Q: The target is the putative pterin-4-alpha-carbinolamine dehydratase from Bacteria.
Target sequence: MSNLKDEKCVPCMGGIPPLSLAAIRTYQPEAPDWELLEEDGIQKIRRNFAFDKYPLALAFVQQVGMLAEDEGHHPVMVVEWGRVTVTWWTHKIKGLHRNDFIMAAKSDDLYQALVAN
Starting antibody Fv, heavy chain (HC) and light chain (LC): VH: QVQLQESGPGLVKPSQTLSLSCTVSGGSEEKRRSADSWIRQYPGKGLEWIGYIILKRMTLYNPSLKSRITISQHTSENQFSLKLNSVTVADTAVYYCARLELPTSRANNRRIWGQGTMVTVSS VL: QSVLTQPPSASGSPGQSVTISCTGTSSEIGSVGVVSWYQHHPGKAPKLIISEVSKRPSGVPDRFSGSKSGNTASLTVSGLQAEDEAEYYCSSVTYDASRVFGGGTKLTVL

Predicted structure:
């Protein structure tokens, strides 16, 4: 069983291939609500996070941003009224790396803790 | 089954730092991640949320207490702690620790609380 | 110091239904989907009985139900039993991610 959320991101060296589809499928159970997609030939994972109010959405973005700085791996985030969209991929390899699933799993934990209490 | 137990001094003098720990015992073979919280109850009054910690260093604190609070998760992840600086008699309360196991699910979205420990701030 | 308003007491006879209210602002109740209810028997740990306005955790009897209308959340205990005698607290998450609680309601079974 994977324990991605206990792991820190590692620096990604360019020149390695993105994860294969088979490898992606082994990680998806750790981040089950994340959609696999492709934009401009680059595979990415994305999740929409629902919020009742914009200030709470901003608080979530700040937490993910602080996590991203701590891990040295950063997402695209779009903040809207009622929703934050988070997209992870690794620019250096133009696709998905194990780091992207680590960060997706941690993003889920931040959301659940923020809205569950 | 998982149980939480608060520990620390029952009496603290004004201006000192209140230090409490929460020991998590019992259990499951599988270790889960958690958001770990502190809550307090004033004598004869309702509950006040103090804050939580998740992912070992990501904290969220009650803004009215933020300048005085430190919540920590320890490396074993079977213990977490609260420090509250510069206490006054107004900090006299029953202090509870609580754990939200992650990930949450509809069937197992449980917060587990300790039974509480009374802390009196007095000379 | 609670920001959510609950009646200080409520009562009912065995078998009856009792509803406990929890009123706040729109930022505390009306526009937020994360209202919870806790049951607290003296000398024991508080126990979560309703989350997300109306969801029952595993092991909570279905005679406990929750709802929300406008800025008021409600806990209903139907088929009242002696063991339901306890203090009941509502809680929510506000706009700034702070958690707020009600002042508590002492439910007496007559």
């Amino acid at each position: 069983m994977s324990n991605l959320k206990d792991e820190k991101c590692v620096p990604c060296m360019g020149g390695i291939p993105p994860l294969s589809l088979a490898a992606i499928r082994t990680y998806q159970p750790e981040a089950p609500d994340w959609e696999l997609l492709e934009e401009d030939g680059i595979q990415k994972i994305r999740r929409n996070f629902a919020f009742d109010k914009y200030p709470l959405a901003l608080a979530f973005v700040q937490q993910v941003g602080m996590l991203a700085e701590d891990e040295g791996h950063h997402p695209v985030m779009v903040v809207e009224w009622g929703r934050v969209t988070v997209t992870w991929w690794t620019h250096k390899i133009k696709g998905l790396h194990r780091n992207d699933f680590i960060m997706a799993a941690k993003s889920d934990d931040l959301y659940q803790a923020l809205v569950a209490n | 089954q998982v149980q939480l137990q608060e520990s620390g001094p029952g009496l603290v003098k004004p201006s000192q730092t209140l230090s409490l720990s929460c020991t998590v015992s019992g259990g499951s073979e599988e270790k889960r991640r958690s958001a770990d919280s502190w809550i307090r109850q004033y004598p004869g009054k309702g509950l006040e949320w103090i804050g939580y910690i998740i992912l070992k260093r990501m904290t969220l604190y009650n803004p009215s207490l933020k300048s005085r609070i430190t919540i920590s998760q320890h490396t074993s992840e079977n213990q977490f702690s609260l420090k509250l600086n510069s206490v006054t008699v107004a900090d006299t309360a029953v202090y509870y620790c609580a754990r939200l196991e992650l990930p949450t699910s509809r069937a197992n979205n449980r917060r587990i609380w300790g039974q509480g420990t009374m802390v009196t701030v007095s000379s | 110091q609670s920001v959510l308003t609950q009646p200080p007491s409520a009562s009912g006879s065995p078998g009856q239904s009792v509803t406990i209210s929890c009123t706040g602002t729109s930022s505390e109740i009306g526009s937020v989907g994360v209202v919870s209810w806790y049951q607290h028997h003296p000398g024991k740990a508080p126990k979560l009985i309703i989350s997300e306005v109306s969801k029952r955790p595993s092991g909570v009897p279905d005679r406990f139900s929750g709802s929300k209308s406008g800025n008021t959340a409600s806990l209903t205990v139907s088929g009242l039993q002696a063991e339901d005698e306890a203090e009941y607290y509502c809680s929510s998450v506000t706009y700034d991610a702070s958690r707020v609680f009600g002042g508590g309601t002492k439910l007496t079974v007559l």
Every structure and every outcome here is computed, not measured: they are in silico predictions of binding, taken from a model's score for the interface. Residues are numbered sequentially along each chain.

Q: I only have budget for variants that improve binding. Does HC Leu55Ile, in CDR-H2, qualify?

A: It doesn't; predicted binding goes down, and the starting design remains the current lead. Leu55 lies against the target's Leu67, Lys106 and Leu110. Ile55 keeps the two leucines but loses Lys106, and nearby HC Met58 lets go of the target's Gln63. The two side chains are equally greasy, so the difference is probably one of shape: the branched isoleucine seems to fill this spot less well.

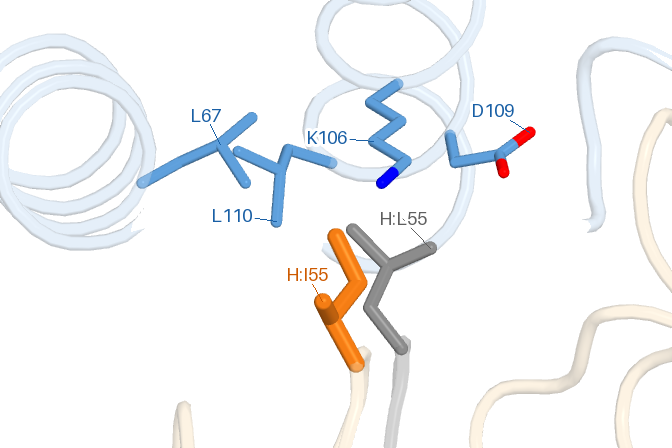
HC Leu55Ile in close-up, with the old side chain gray, the new one orange, and the target's Leu67, Lys106, Asp109 and Leu110 blue. These views use one predicted model apiece and draw its polar contacts as dashes; the text counts only contacts that most of the models share.

Q: Does HC Ile54Val, the neighbouring CDR-H2 position, reduce the binder's affinity for the target?

A: No, it is predicted to raise it, and this mutant becomes the current lead. Ile54 touches the target's Asp109 and Leu110. The shorter Val54 gives those up and rests against the target's Ala113 instead. HC Ala35 now meets Ala113 too, and HC Leu55 picks up Asp109. A likely reason is size: a slightly smaller side chain may suit the surface around small Ala113.

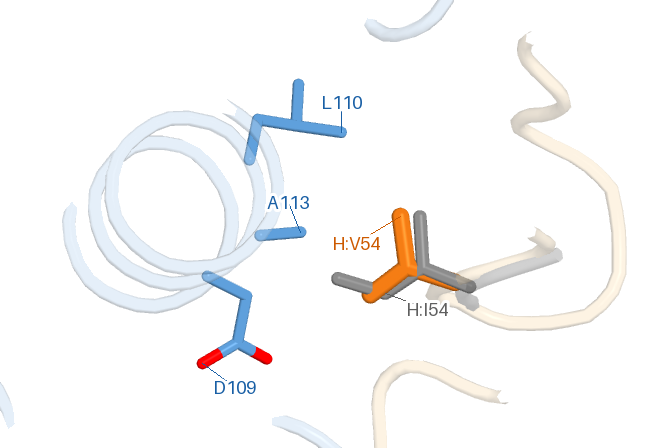
HC Ile54Val in close-up, with the target's Asp109, Leu110 and Ala113.

Q: Kindly let me know what you would expect HC Ala35Val, in CDR-H1, to do to the strength of binding, if anything.

A: Probably nothing: predicted binding is about the same, so the current lead stays. Both Ala35 and Val35 sit against the target's Ala113. Two hydrogen bonds disappear elsewhere, one from the HC Arg111 side chain to the backbone of the target's Ala116, the other from the LC Gly33 backbone to the target's Asp52. The contacts alone don't show why those losses cost so little.

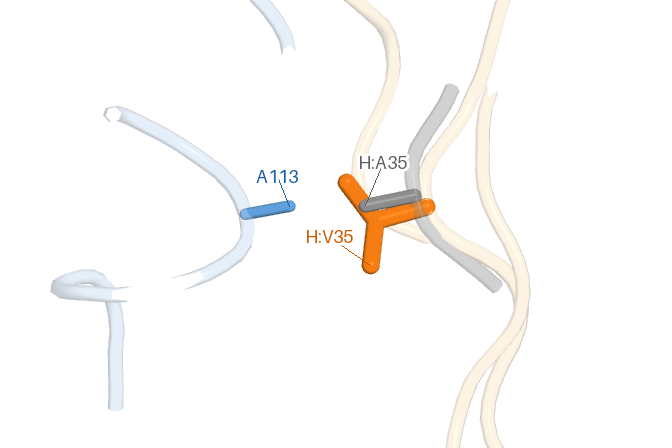
HC Ala35Val in close-up, beside the target's Ala113.

Q: Weaker or stronger: the binder with HC Tyr52Leu, in CDR-H2?

A: Weaker, by prediction, and the current lead is unchanged. Tyr52 lays its aromatic ring against the target's Ala113, while Leu52 only grazes that residue. Leucine is greasy enough for the spot, but it lacks the broad, flat ring, which is probably what the contact depends on.

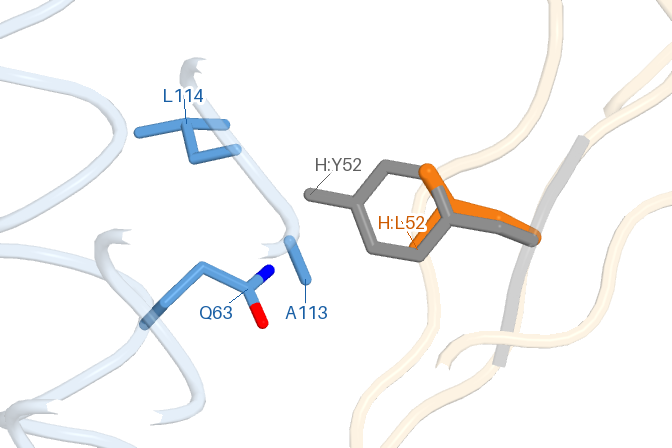
HC Tyr52Leu in close-up, with the target's Gln63, Ala113 and Leu114.

Q: I only have budget for variants that improve binding. Does the mutant with both HC Arg33Thr, in CDR-H1, and LC Tyr95Trp, in CDR-L3, qualify?

A: It doesn't; predicted binding is flat, and the current lead stays. HC Arg33 forms a salt bridge with the target's Asp109 but also crowds the target's Lys5, which carries the same positive charge. Thr33 ends that clash and keeps a hydrogen bond to Asp109, though not the salt bridge. LC Trp95 stays against the target's Lys53 and Pro55, as Tyr95 does, and adds a backbone hydrogen bond to Leu56. Gains and losses may cancel, but the pair can't show what either mutation does alone.

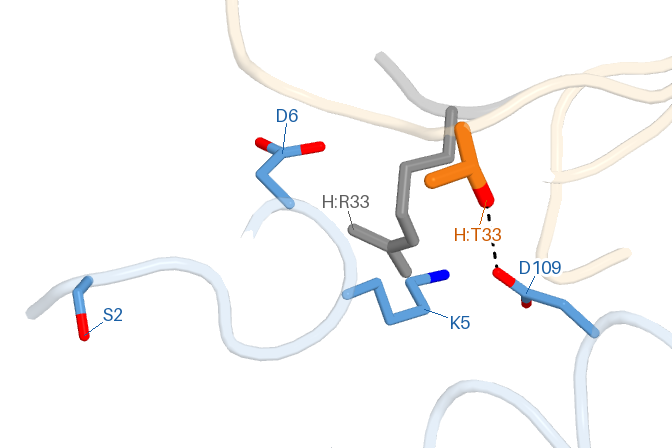
HC Arg33Thr in close-up, with the target's Ser2, Lys5, Asp6 and Asp109.

Q: Does combining HC Leu100Phe, in CDR-H3, with LC Arg99Phe, in CDR-L3, reduce the binder's affinity for the target?

A: Yes, it is predicted to reduce it by a large margin, so the current lead stands. HC Leu100 has only a slight hold on the target's Gln112 and Ala116. LC Arg99 does more, its side chain hydrogen-bonding to the backbone of the target's Ala113, Leu114 and Ala116. The model can't place either phenylalanine with confidence, so no new contacts can be read. Phenylalanine can't replace arginine's side-chain hydrogen bonds, which may explain part of the drop, but the two mutations aren't separated here.

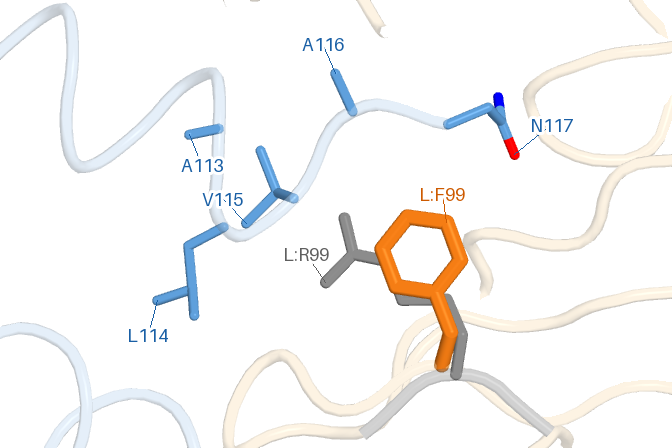
LC Arg99Phe, laid onto the earlier design's pose, with the target's Ala113, Leu114, Val115, Ala116 and Asn117.

Q: Kindly let me know what you would expect HC Arg33Ser to do to the strength of binding, if anything.

A: Probably strengthen it: this mutant is predicted to bind better and becomes the current lead. Ser33 gives up the salt bridge to the target's Asp109, yet hydrogen-bonds to both Asp109 and Lys5. Removing a positive charge from beside Lys5 is the likely benefit. Threonine removes it too, but was tried only alongside LC Tyr95Trp and shows no hydrogen bond to Lys5.

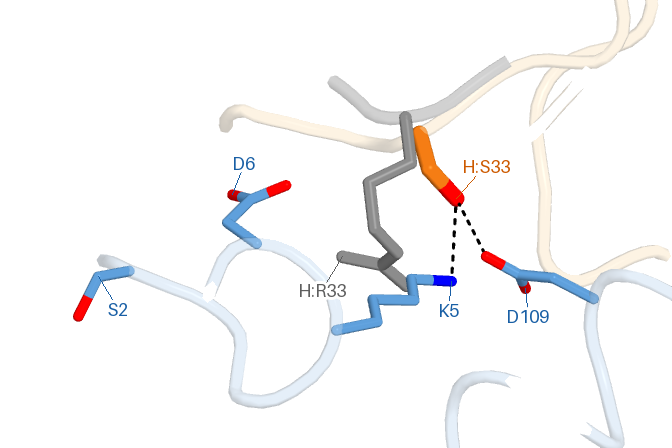
HC Arg33Ser in close-up, with the target's Ser2, Lys5, Asp6 and Asp109.

Q: Weaker or stronger: the binder with HC Ala35Phe?

A: Much weaker, by prediction, and the current lead is kept. Phe35 still touches the target's Ala113, but its surroundings change. HC Ser33 loses its hydrogen bond to Lys5, HC Tyr52 leaves Ala113, and HC Arg111 drops its bond to the backbone of Ala116. New contacts, a Tyr52 hydrogen bond to the target's Gln63 and an HC Lys56 salt bridge to Asp6, don't make up for it. Phenylalanine is probably too bulky here, whereas valine is tolerated.

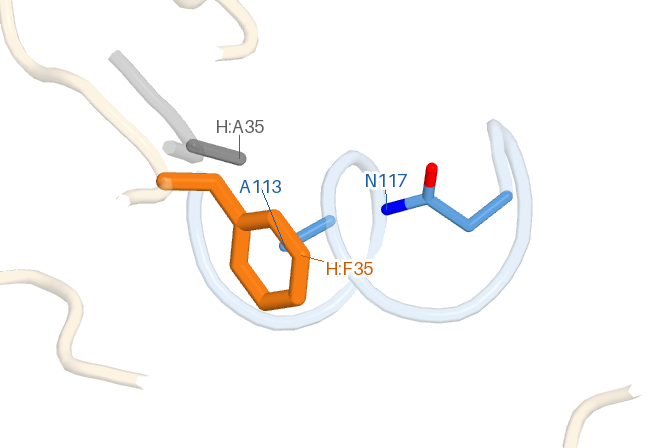
HC Ala35Phe in close-up, with the target's Ala113 and Asn117.

Q: I only have budget for variants that improve binding. Does the mutant with HC Asn109Arg, in CDR-H3, and LC Gly33Glu, in CDR-L1, qualify?

A: It doesn't; predicted binding goes down, and the current lead holds. HC Arg109 gains a hydrogen bond to the target's Gln112, where Asn109 had little contact with anything. LC Glu33 keeps the backbone hydrogen bond to the target's Asp52, but brings a negative charge up to a negative residue, a plausible cost. HC Thr104 also loses its backbone bond to Gln112, and LC Val34 its contacts with Asn117. Which mutation does the harm is unresolved.

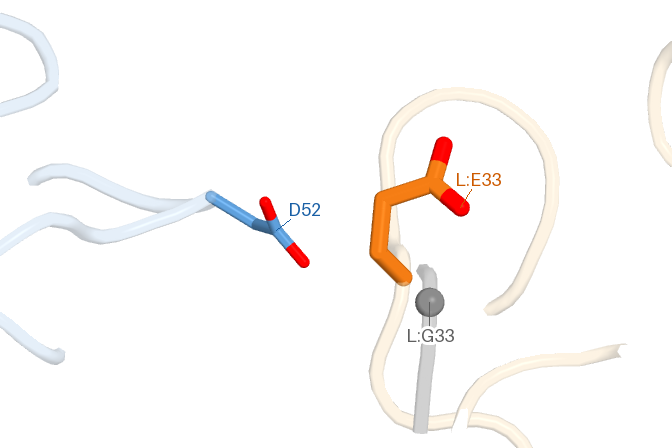
LC Gly33Glu in close-up, beside the target's Asp52.

Q: Does LC Val34Leu, in CDR-L1, reduce the binder's affinity for the target?

A: No, it is predicted to leave it about as it is, and the current lead stays. Both residues make a backbone hydrogen bond to the target's Asn117. Val34 also rests its side chain there, while Leu34 reaches the target's Val115 and LC Ser36 takes up the contact with Asn117. One greasy side chain seems to serve as well as the other.

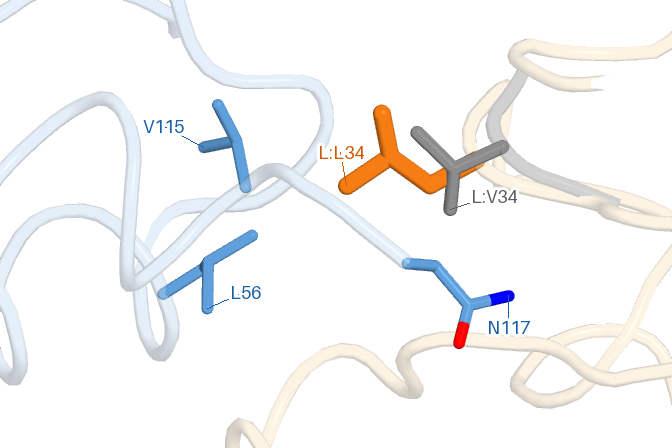
LC Val34Leu in close-up, with the target's Leu56, Val115 and Asn117.

Q: Kindly let me know what you would expect LC Arg99Ile to do to the strength of binding, if anything.

A: Probably weaken it, and severely; the current lead is unchanged. Ile99 touches the target's Asn117 but can't make Arg99's side-chain hydrogen bonds to the backbone of Ala113, Leu114 and Ala116. LC Ser36 and Ser91 lose their hydrogen bonds to Asn117 as well. Scattered gains, such as HC Leu100 against Ala116, don't compensate. Losing the polar reach of arginine is the likely cause.

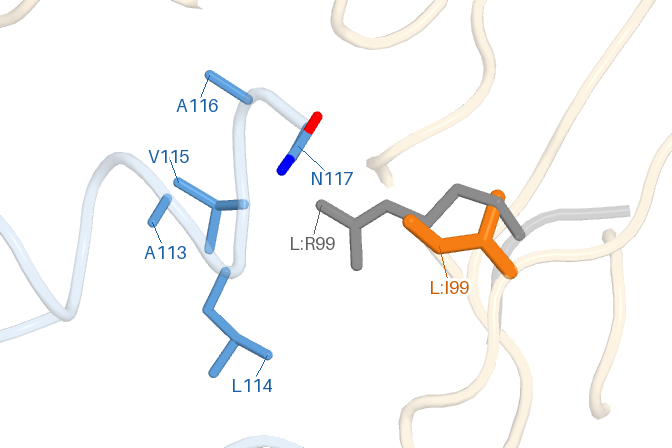
LC Arg99Ile in close-up, with the target's Ala113, Leu114, Val115, Ala116 and Asn117.

Q: Weaker or stronger: the binder with LC Arg99Ser?

A: Far weaker, by prediction, so the current lead remains. Ser99 is polar, but its side chain makes just one hydrogen bond, to the backbone of the target's Asn117, in place of Arg99's bonds to three residues. LC Val34 and Ser36 also lose contacts with Asn117. Polarity alone seems not to be enough; arginine's length probably matters too.

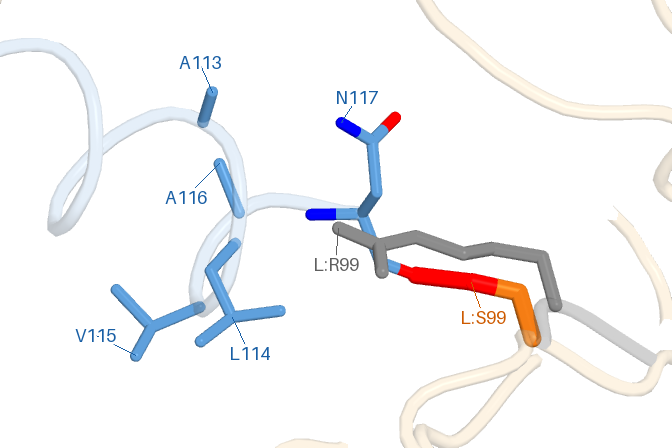
LC Arg99Ser in close-up, with the target's Ala113, Leu114, Val115, Ala116 and Asn117.

Q: I only have budget for variants that improve binding. Does the mutant with LC Gly30Ala, in CDR-L1, and LC Tyr95Asp, in CDR-L3, qualify?

A: It qualifies; predicted binding goes up, and this mutant becomes the current lead. Asp95 forms a salt bridge with the target's Lys53, which Tyr95 only leans on, and keeps the contact with Pro55. Position 30 has no steady contact with the target before or after. The new pairing of opposite charges is therefore the likelier source of the gain, though neither mutation is tested alone.

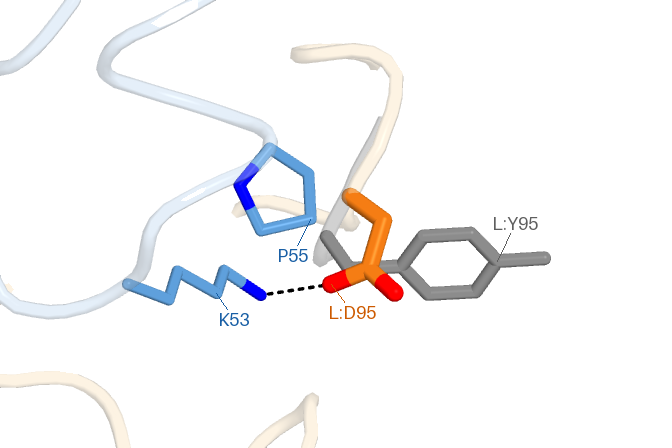
LC Tyr95Asp in close-up, with the target's Lys53 and Pro55.

Q: Does pairing HC Tyr52Gly with HC Thr59Val, both in CDR-H2, reduce the binder's affinity for the target?

A: Yes, it is predicted to reduce it greatly, and the current lead stays. Gly52 has no side chain to replace the tyrosine ring on the target's Ala113, and HC Ala35 leaves Ala113 too. Thr59's backbone hydrogen bond to the target's Gln63 is gone with Val59. Losing the ring probably hurts, as Tyr52Leu also suggests, but the share due to Thr59Val is unknown.

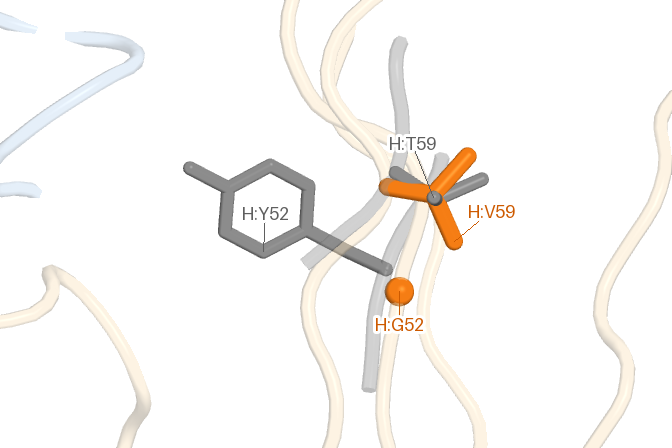
HC Tyr52Gly and Thr59Val, with the old binder laid onto the new pose and no target residue close enough to be drawn.

Q: Kindly let me know what you would expect HC Ser105Met, in CDR-H3, to do to the strength of binding, if anything.

A: Probably nothing: predicted binding is about the same, and the current lead is kept. Ser105 has only a passing contact with the target's Gln112, and Met105 has no steady one. With so little at stake in either case, a flat result is unsurprising.

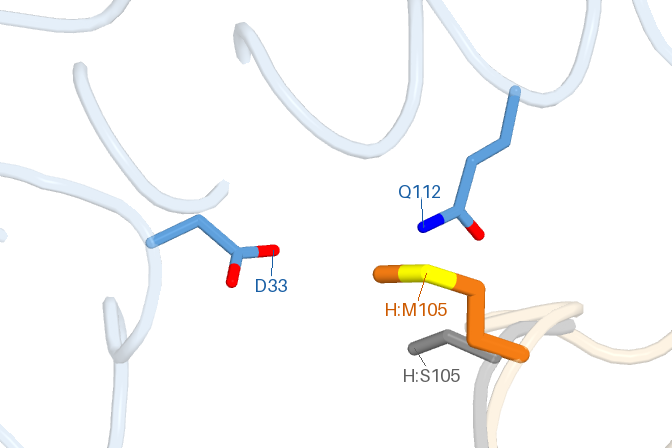
HC Ser105Met in close-up, with the target's Asp33 and Gln112.

Q: Which design is the overall best, and what does this target want from a binder?

A: The best is the mutant carrying HC Arg33Ser, HC Ile54Val, LC Gly30Ala and LC Tyr95Asp, predicted to bind far better than the start.
Final design, HC and LC: VH: QVQLQESGPGLVKPSQTLSLSCTVSGGSEEKRSSADSWIRQYPGKGLEWIGYIVLKRMTLYNPSLKSRITISQHTSENQFSLKLNSVTVADTAVYYCARLELPTSRANNRRIWGQGTMVTVSS VL: QSVLTQPPSASGSPGQSVTISCTGTSSEIASVGVVSWYQHHPGKAPKLIISEVSKRPSGVPDRFSGSKSGNTASLTVSGLQAEDEAEYYCSSVTDDASRVFGGGTKLTVL

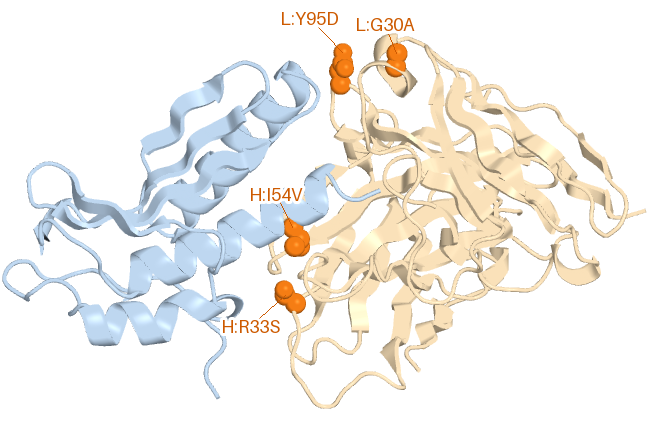
The whole final complex, target pale blue and binder pale orange, with the side chains that differ from the start as orange spheres.

A: The predictions favor keeping LC Arg99, whose long, polar side chain holds the backbone at the target's Ala113, Leu114 and Ala116; all three replacements tried fare far worse, though phenylalanine came with a second mutation. Around Ala113, they favor an aromatic tyrosine at HC 52, valine over isoleucine at HC 54, and a small residue at HC 35, where alanine and valine do equally well and phenylalanine does not. At HC 55, leucine is preferred to isoleucine.

Charge should answer charge. Near the target's Lys5, a small polar serine at HC 33 beats arginine. Near Lys53, an acidic residue at LC 95 looks favorable, with the doubt that LC Gly30Ala came with it. HC Arg57 pairs with the target's Asp70, but was never varied. A negative charge at LC 33, beside Asp52, is best avoided, though that evidence is also from a pair. LC 34 accepts valine or leucine, and HC 105 seems to matter little.